User: The target is YdfB, an uncharacterized N-acetyltransferase from Bacillus subtilis. What site does this nanobody address?

Target: MSVLQELTKKKYSSLKTMFDDKYCPTFVYSILDQTIPGAVYADDQTFPKSFFIGTESGIYFIAGDQGNRDFHDFIAGYYEEQVKSSKRFTLFSSSDTWDSVLKPILKDDLNQMRRAAFSYQPKSFKKTLQLPKGLVLKRIDEDIISHSTAFNSAYYEEYWNSVSQFASKGFGFAVLHGNHVVSECTSIFLGHNRAEMDIYTLEEYRGLGLAYCVANRFIAFCMENGIVPSWDCDICNNSSIALAAKLGFKTVTEYTIYYSG

Starting nanobody: QVQLQESGGGLVQAGGSLRLSCTTSGLTSRILFLSWFRQAPGEEREFVGAIARNTGYTDYADSVKGRFTISRDNAKNTFYLQMNSLKTEDTAVYYCAALLYDGLGSHGAYAYWGQGTQVTVSS

Modelled complex:
Amino acid sequence: MSVLQELTKKKYSSLKTMFDDKYCPTFVYSILDQTIPGAVYADDQTFPKSFFIGTESGIYFIAGDQGNRDFHDFIAGYYEEQVKSSKRFTLFSSSDTWDSVLKPILKDDLNQMRRAAFSYQPKSFKKTLQLPKGLVLKRIDEDIISHSTAFNSAYYEEYWNSVSQFASKGFGFAVLHGNHVVSECTSIFLGHNRAEMDIYTLEEYRGLGLAYCVANRFIAFCMENGIVPSWDCDICNNSSIALAAKLGFKTVTEYTIYYSG
Amino acid sequence: QVQLQESGGGLVQAGGSLRLSCTTSGLTSRILFLSWFRQAPGEEREFVGAIARNTGYTDYADSVKGRFTISRDNAKNTFYLQMNSLKTEDTAVYYCAALLYDGLGSHGAYAYWGQGTQVTVSS
């Protein structure tokens, strides 16, 4: 029986060239860059053909040889343990052809979500940072995190392992009204010079163009620093899709994720 | 979607203790974290602390650090705020709030709020 092997971190740089950027989630690159903790499991240390890559927070990616039954058994066991422990299990795959493999493995109440991936069109960039009077746009720091309703310390613990790791390696922008954080755009993941965007605006501050302003500032920072902004969301999230289009993103693919819950 | 119900408020003497509960229902598996806020009369709403649903990581405002503890019972879909060494300035309406995720992160996902529970600390 083939035994799954955790790859040594020295192998991570060579793995970055093995995945198609179009279908590889940003968190995979975050792990391979060692920006966040995670693990890479493969069928072989030298010539791997099958991969299972995961964060410590329950987000996983599967790619490669779909006929490897050792990976099927491994994934089934992983899923069962996460459900038993009431932990997050969210699974990305390298293509929709995994559907026929994953459904028998993951069985019962596994949910599906269809997501869209977007590509930013740099020629679409417009430098317009006009805020309503009394609002200020600032780069997210530890003080802003301590006053945030959405992207607070618990958020950065989940996706970055710590606030200090985000403060060191990540970036984001917030709109403040007095001491209140009312709109934010942050890098949920950063890897391979790609920053995946996440965004939140307080309900009572919606309709004022704040999400556009803070996301536009985020994109400006990306362009100034040679970073590619990335946008993915649920295809049913109409407001996220509309904002992406206004910012200059275009849909490039759709894909399915699987999640417990 | 998600419904939040606080309980456990009341009158307590300074130096005393009180435990608040926040019971959640609905899409509870999508809760990213739960936060406690408070609001005293004539003041703005103030962050008290938060707990991540998946990891149990906690963080607290400086004004309550060392006196308040947040915990969770995922099996009961309930979160707790244990308040010790209470001071008169802790008098407020306490709210729980939950942020849900949009498959991965928030992307404008909803924050849900409870109705609030009164805590009164007498001297």

Advisor: The binder's CDR3 loop reaches target strand residues D198 to Y200 and a hydrophobic patch around F92 and F189, while CDR1 and CDR2 meet the helical stretch from S153 to Y159. Numbering is sequential along each chain, not an antibody scheme. All structures and binding effects here are computed, not measured in a laboratory.

User: As a first step, would dropping G103->D from consideration mean missing a better binder?

Advisor: No, predicted binding declines. In CDR3, G103 hydrogen-bonds through its backbone to the target's R88. The aspartate variant cannot be placed reliably, so a need for glycine's small size or flexibility is only an inference.

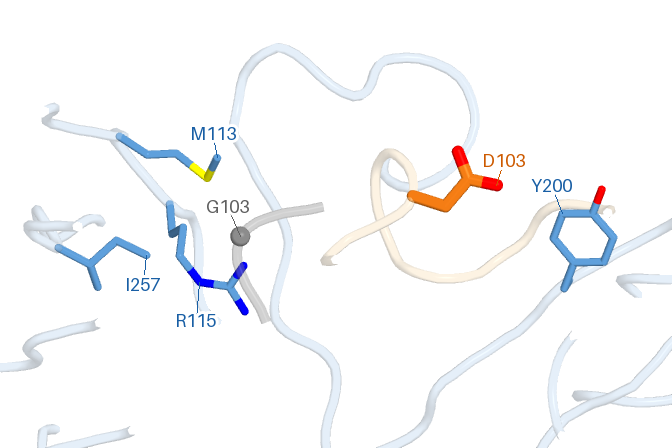
G103->D overlaid on the earlier pose, with the old residue gray, the new orange, and target residues M113, R115 and Y200 blue. The close-ups each come from a single predicted structure, whose polar contacts are dashed; only those that persist from model to model count as bonds in the text.

User: If the best design so far acquires S106->Q, which way does binding move?

Advisor: Downward, the prediction says. The binder's S106 hydrogen-bonds to target D198 and the backbone of I199. Glutamine may not fit that arrangement, though there is no dependable structure to show it.

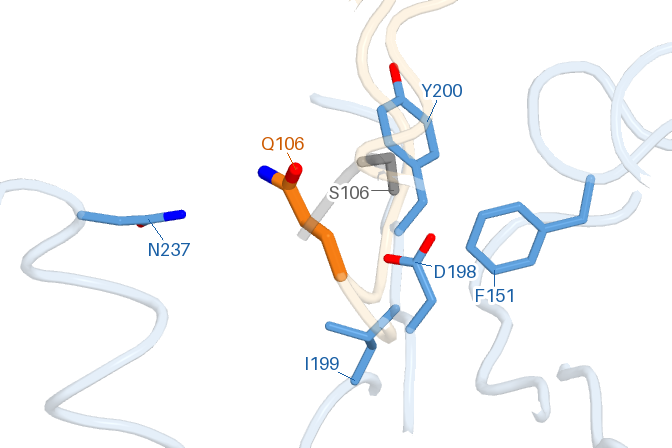
S106->Q overlaid on the earlier pose, near target F151, D198 and Y200.

User: Is L32->K an upgrade?

Advisor: No, it is a sideways move in predicted binding. In CDR1, L32 rests against target Y159. Lysine hydrogen-bonds to it, touches Y155 and forms a salt bridge with E158. Binder contacts with target S153 disappear, possibly offsetting those gains.

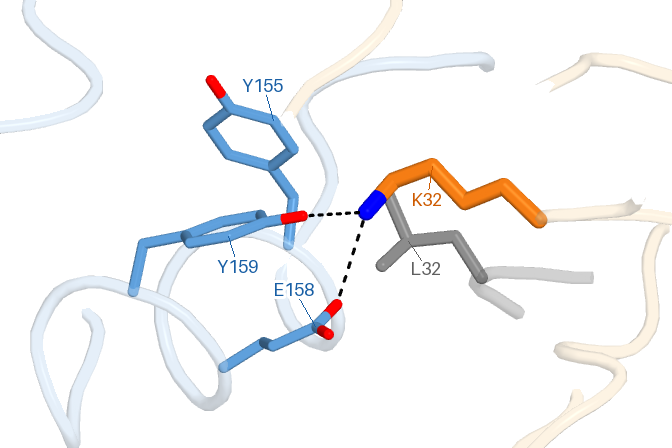
L32->K beside target Y155, E158 and Y159.

User: Is A111->G a gain or a loss?

Advisor: Seemingly a wash, as modelled. A111 in CDR3 only grazes target Y200 and E203, and glycine makes no lasting contact, so there is probably little to lose.

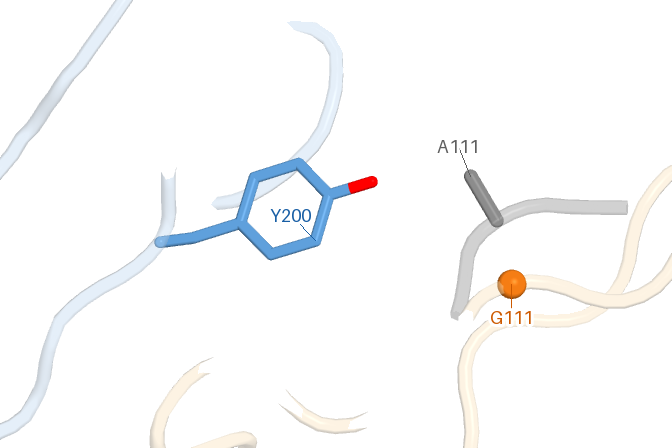
A111->G beside target Y200.

User: Does N54->D favour binding or disfavour it?

Advisor: It is predicted to disfavour it. N54 in CDR2 hydrogen-bonds to target E158. Aspartate lacks the amide donor and could repel that glutamate, but the variant's placement is too uncertain to confirm this.

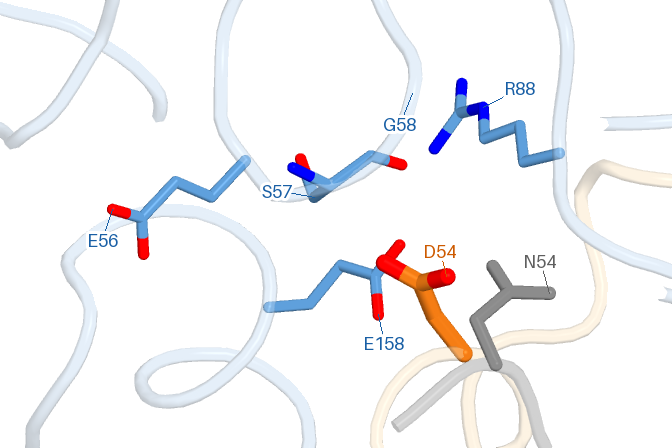
N54->D overlaid on the earlier pose, near target S57, R88 and E158.

User: Would dropping L104->I mean missing a better binder?

Advisor: Yes, it is predicted to bind better and is carried forward. This CDR3 residue keeps its backbone hydrogen bonds to target R88 and Y159 and its packing against F92 and F189, while trading contact with I59 for Y159 and I188. Isoleucine's branching may suit the patch better. The binder's R30 also gains a salt bridge to target D234.

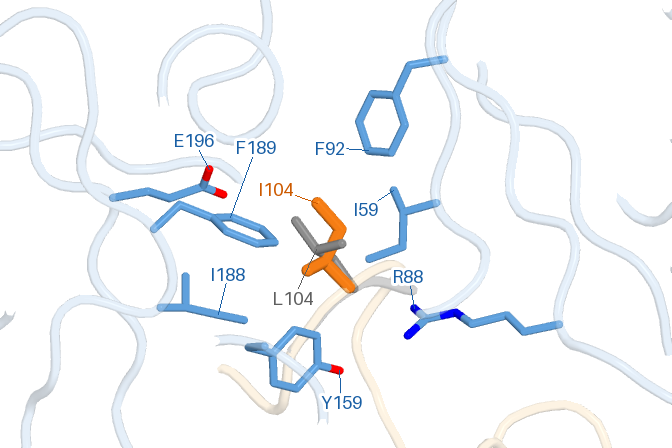
L104->I among target I59, F92, Y159, I188 and F189.

User: If the best design so far acquires S106->L, where does binding go?

Advisor: Sharply upward in the prediction, so the substitution stays. Leucine gives up serine's side-chain hydrogen bonds, keeps the backbone bond to target D198, and settles against F151 and Y200. Given glutamine's earlier result, these rings seem to reward hydrophobic character rather than size alone. Nearby, binder A109 and Y110 gain contacts with target R206 and E203, respectively.

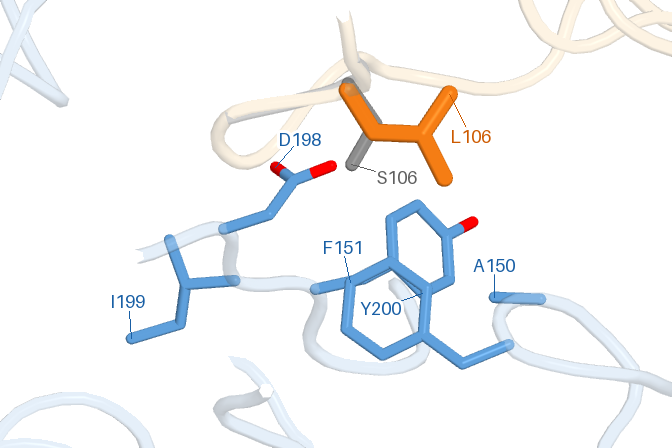
S106->L beside target F151, D198 and Y200.

User: Is A52->L an upgrade?

Advisor: Yes, a predicted upgrade, and it joins the design. A52 in CDR2 hardly reaches the target helix, whereas leucine lies against A154, E157 and E158. It probably fills spare room, since even glutamates offer nonpolar carbons along their side chains.

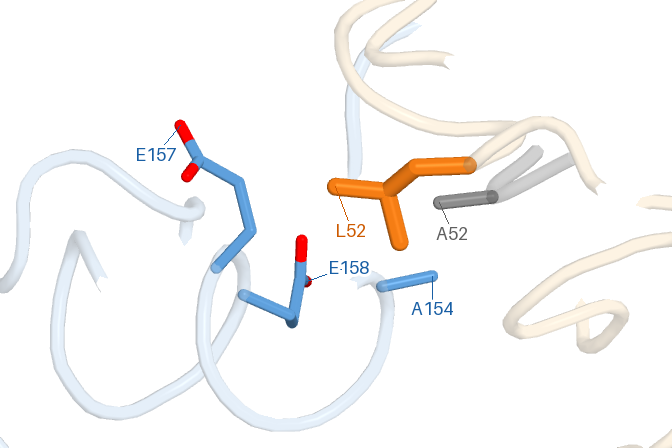
A52->L beside target A154, E157 and E158.

User: Is A111->L a gain or a loss?

Advisor: A computed gain, also carried forward. The contacts do not readily explain it: alanine's backbone by now hydrogen-bonds to target E203, while leucine only brushes T149 and Y200. Binder L106 gains packing against target D198, so the benefit could be indirect.

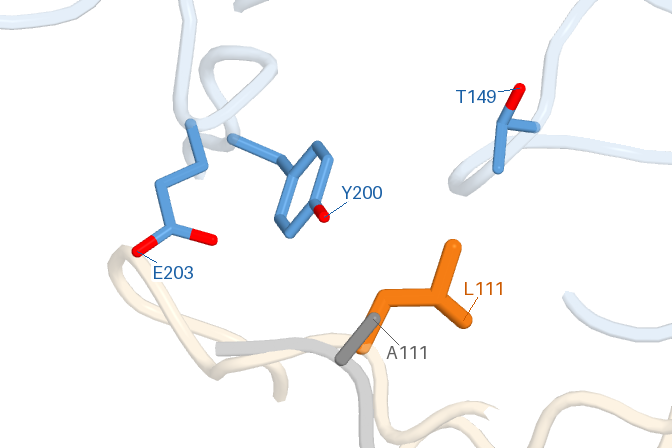
A111->L beside target T149, Y200 and E203.

User: Does Y57->S favour binding or disfavour it?

Advisor: It strongly disfavours predicted binding. Y57 in CDR2 covers target S153, A154 and E157, but serine scarcely reaches E157. Binder L106 also loses packing, suggesting that the ring helps seat the wider interface.

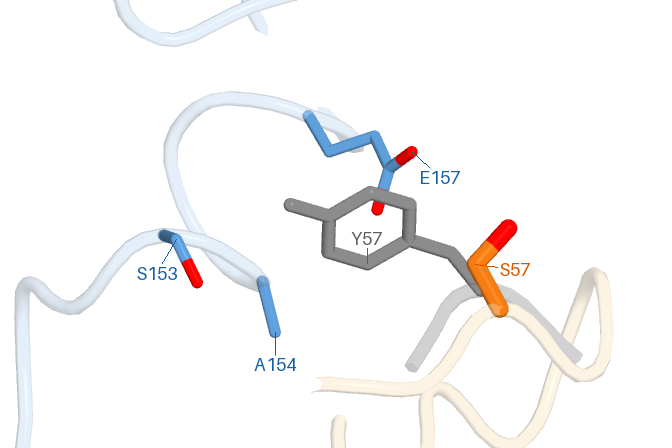
Y57->S beside target S153, A154 and E157.

User: Would dropping Y110->W mean missing a better binder?

Advisor: No, it is expected to bind about the same, so tyrosine stays. Either ring at this CDR3 position leans on target E203, and the larger one finds no new partner.

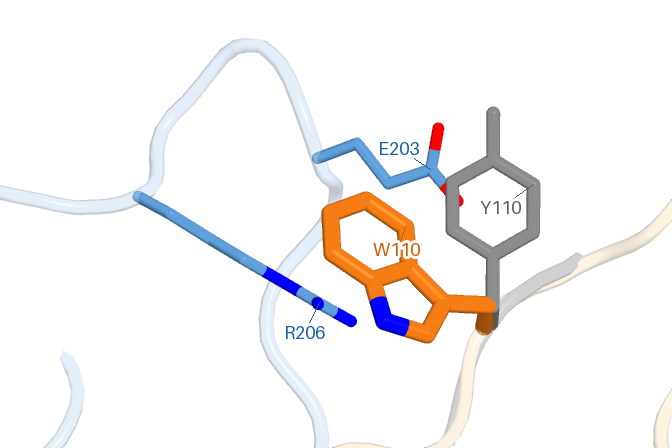
Y110->W beside target E203 and R206.

User: If the next step is D102->N, which way does binding move?

Advisor: Predicted binding stays flat, and aspartate remains. D102 in CDR3 hydrogen-bonds to target R115 and N237 but sits near the negative D234. Asparagine removes the charge conflict and loses those bonds, changes that may cancel.

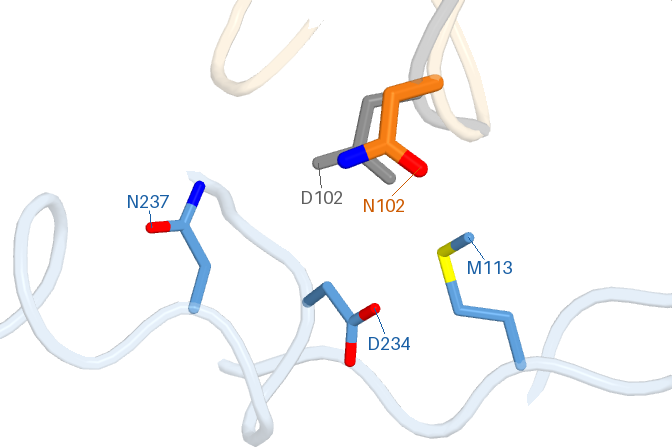
D102->N beside target M113, D234 and N237.

User: Is L52->Q an upgrade over the best design so far?

Advisor: No, it is a large predicted downgrade. Glutamine adds hydrogen bonds to target E158 and the A154 backbone but loses leucine's packing against E157. Binder N54 also loses its bond to E158. The new bonds may not repay those losses and the cost of burying a polar group.

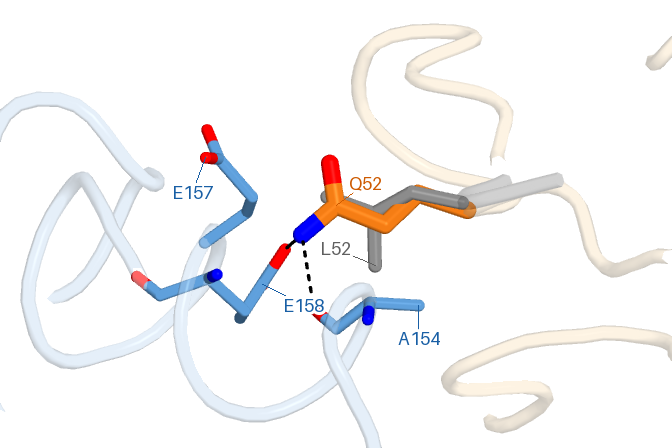
L52->Q beside target A154, E157 and E158.

User: Is G105->S a gain or a loss?

Advisor: Neither, as computed, so glycine stays. Both residues sit lightly against target Y159, I188 and D198. Serine also skims R115, but its hydroxyl finds no steady hydrogen bond to the target.

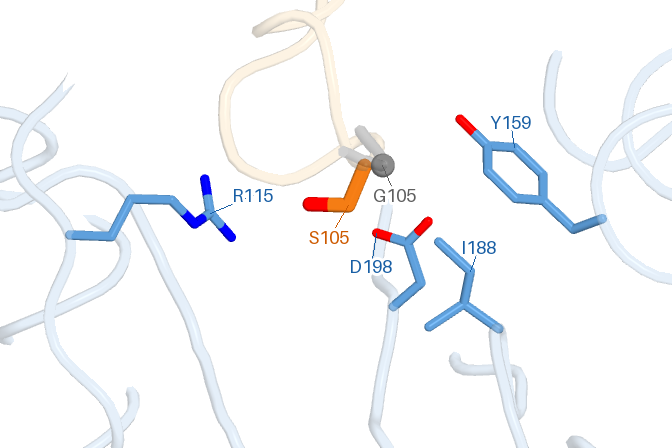
G105->S among target R115, Y159, I188 and D198.

User: Does G108->M favour binding or disfavour it?

Advisor: Neither, the prediction suggests, and it is not adopted. Methionine keeps glycine's backbone hydrogen bonds to target I199 and R206 and adds packing against both, plus Y200 and T201. The contacts do not explain why this brings no benefit.

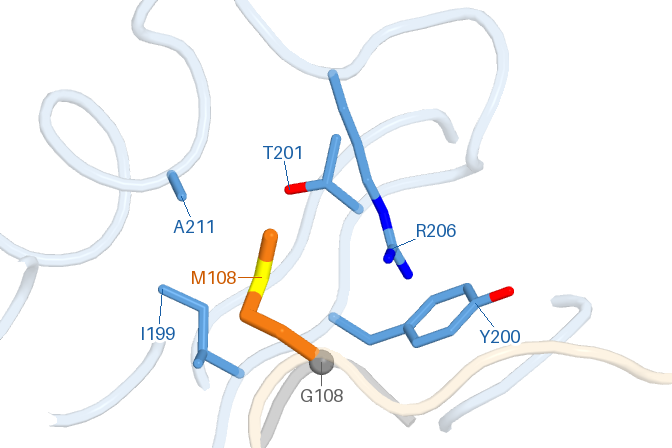
G108->M beside target I199, Y200, T201 and R206.

User: Would dropping L99->Y mean missing a better binder?

Advisor: No, predicted binding falls steeply. L99 in CDR3 nestles against target A150 and Y200. Tyrosine keeps A150 and hydrogen-bonds to the T149 backbone, but both it and binder L106 lose Y200. The bulkier ring probably disrupts this hydrophobic cluster.

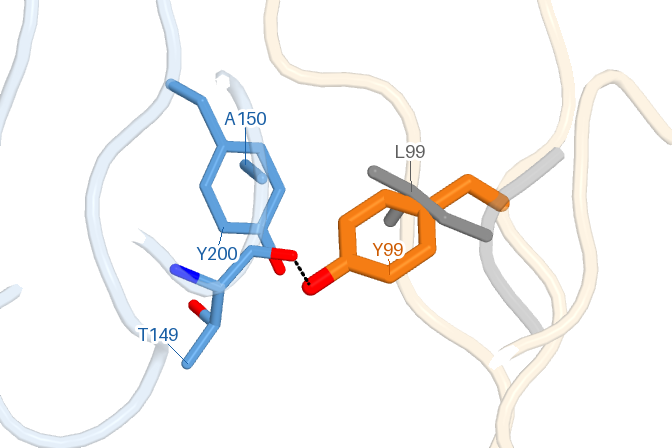
L99->Y beside target T149, A150 and Y200.

User: If the best design so far acquires Y110->L, where does binding go?

Advisor: Probably nowhere, by the prediction, so tyrosine remains. Leucine only grazes target E203 and R206, suggesting that the ring's packing against E203 contributes little.

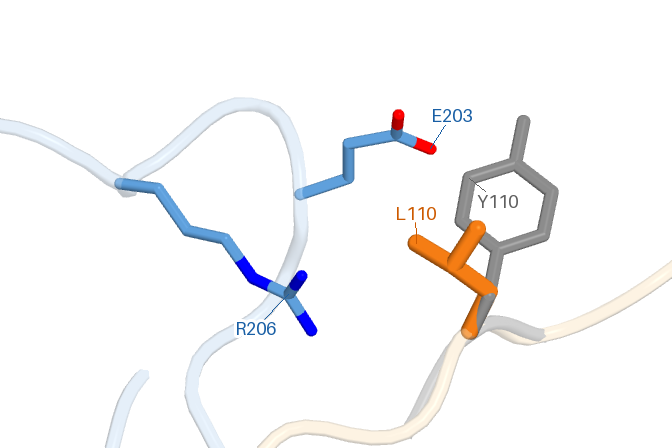
Y110->L beside target E203 and R206.

User: Which design is best overall?

Advisor: The one combining A52->L, L104->I, S106->L and A111->L. It is predicted to bind far better than the start, with a confidently modelled interface.

Final nanobody: QVQLQESGGGLVQAGGSLRLSCTTSGLTSRILFLSWFRQAPGEEREFVGAILRNTGYTDYADSVKGRFTISRDNAKNTFYLQMNSLKTEDTAVYYCAALLYDGIGLHGAYLYWGQGTQVTVSS

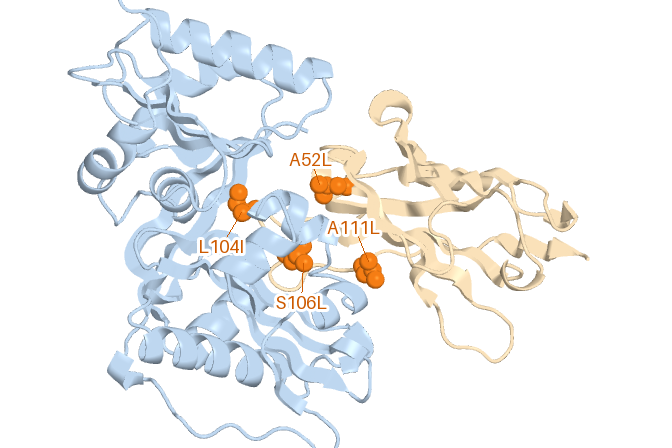
The whole final complex, with the target pale blue, the binder pale orange and the substituted side chains as orange spheres.

User: What does this target want from a binder?

Advisor: The predictions favour well-fitted hydrophobic side chains: leucines at binder positions 99 and 106 around target Y200, isoleucine at 104 against F92 and F189, and leucine at 52 with tyrosine at 57 on the helix around A154. Leucine at 111 also helps, for unclear reasons.

They favour keeping the binder's G103 and the N54 amide facing target E158. Binder H107 is extensively hydrogen-bonded, though no substitution probes its importance. Positions 32, 102, 105, 108 and 110 tolerate the replacements tried without improving.

The changes to avoid, by these predictions, are aspartate at 54 or 103, glutamine at 52 or 106, serine at 57 and tyrosine at 99. Extra hydrogen bonds do not appear to compensate for disrupted packing.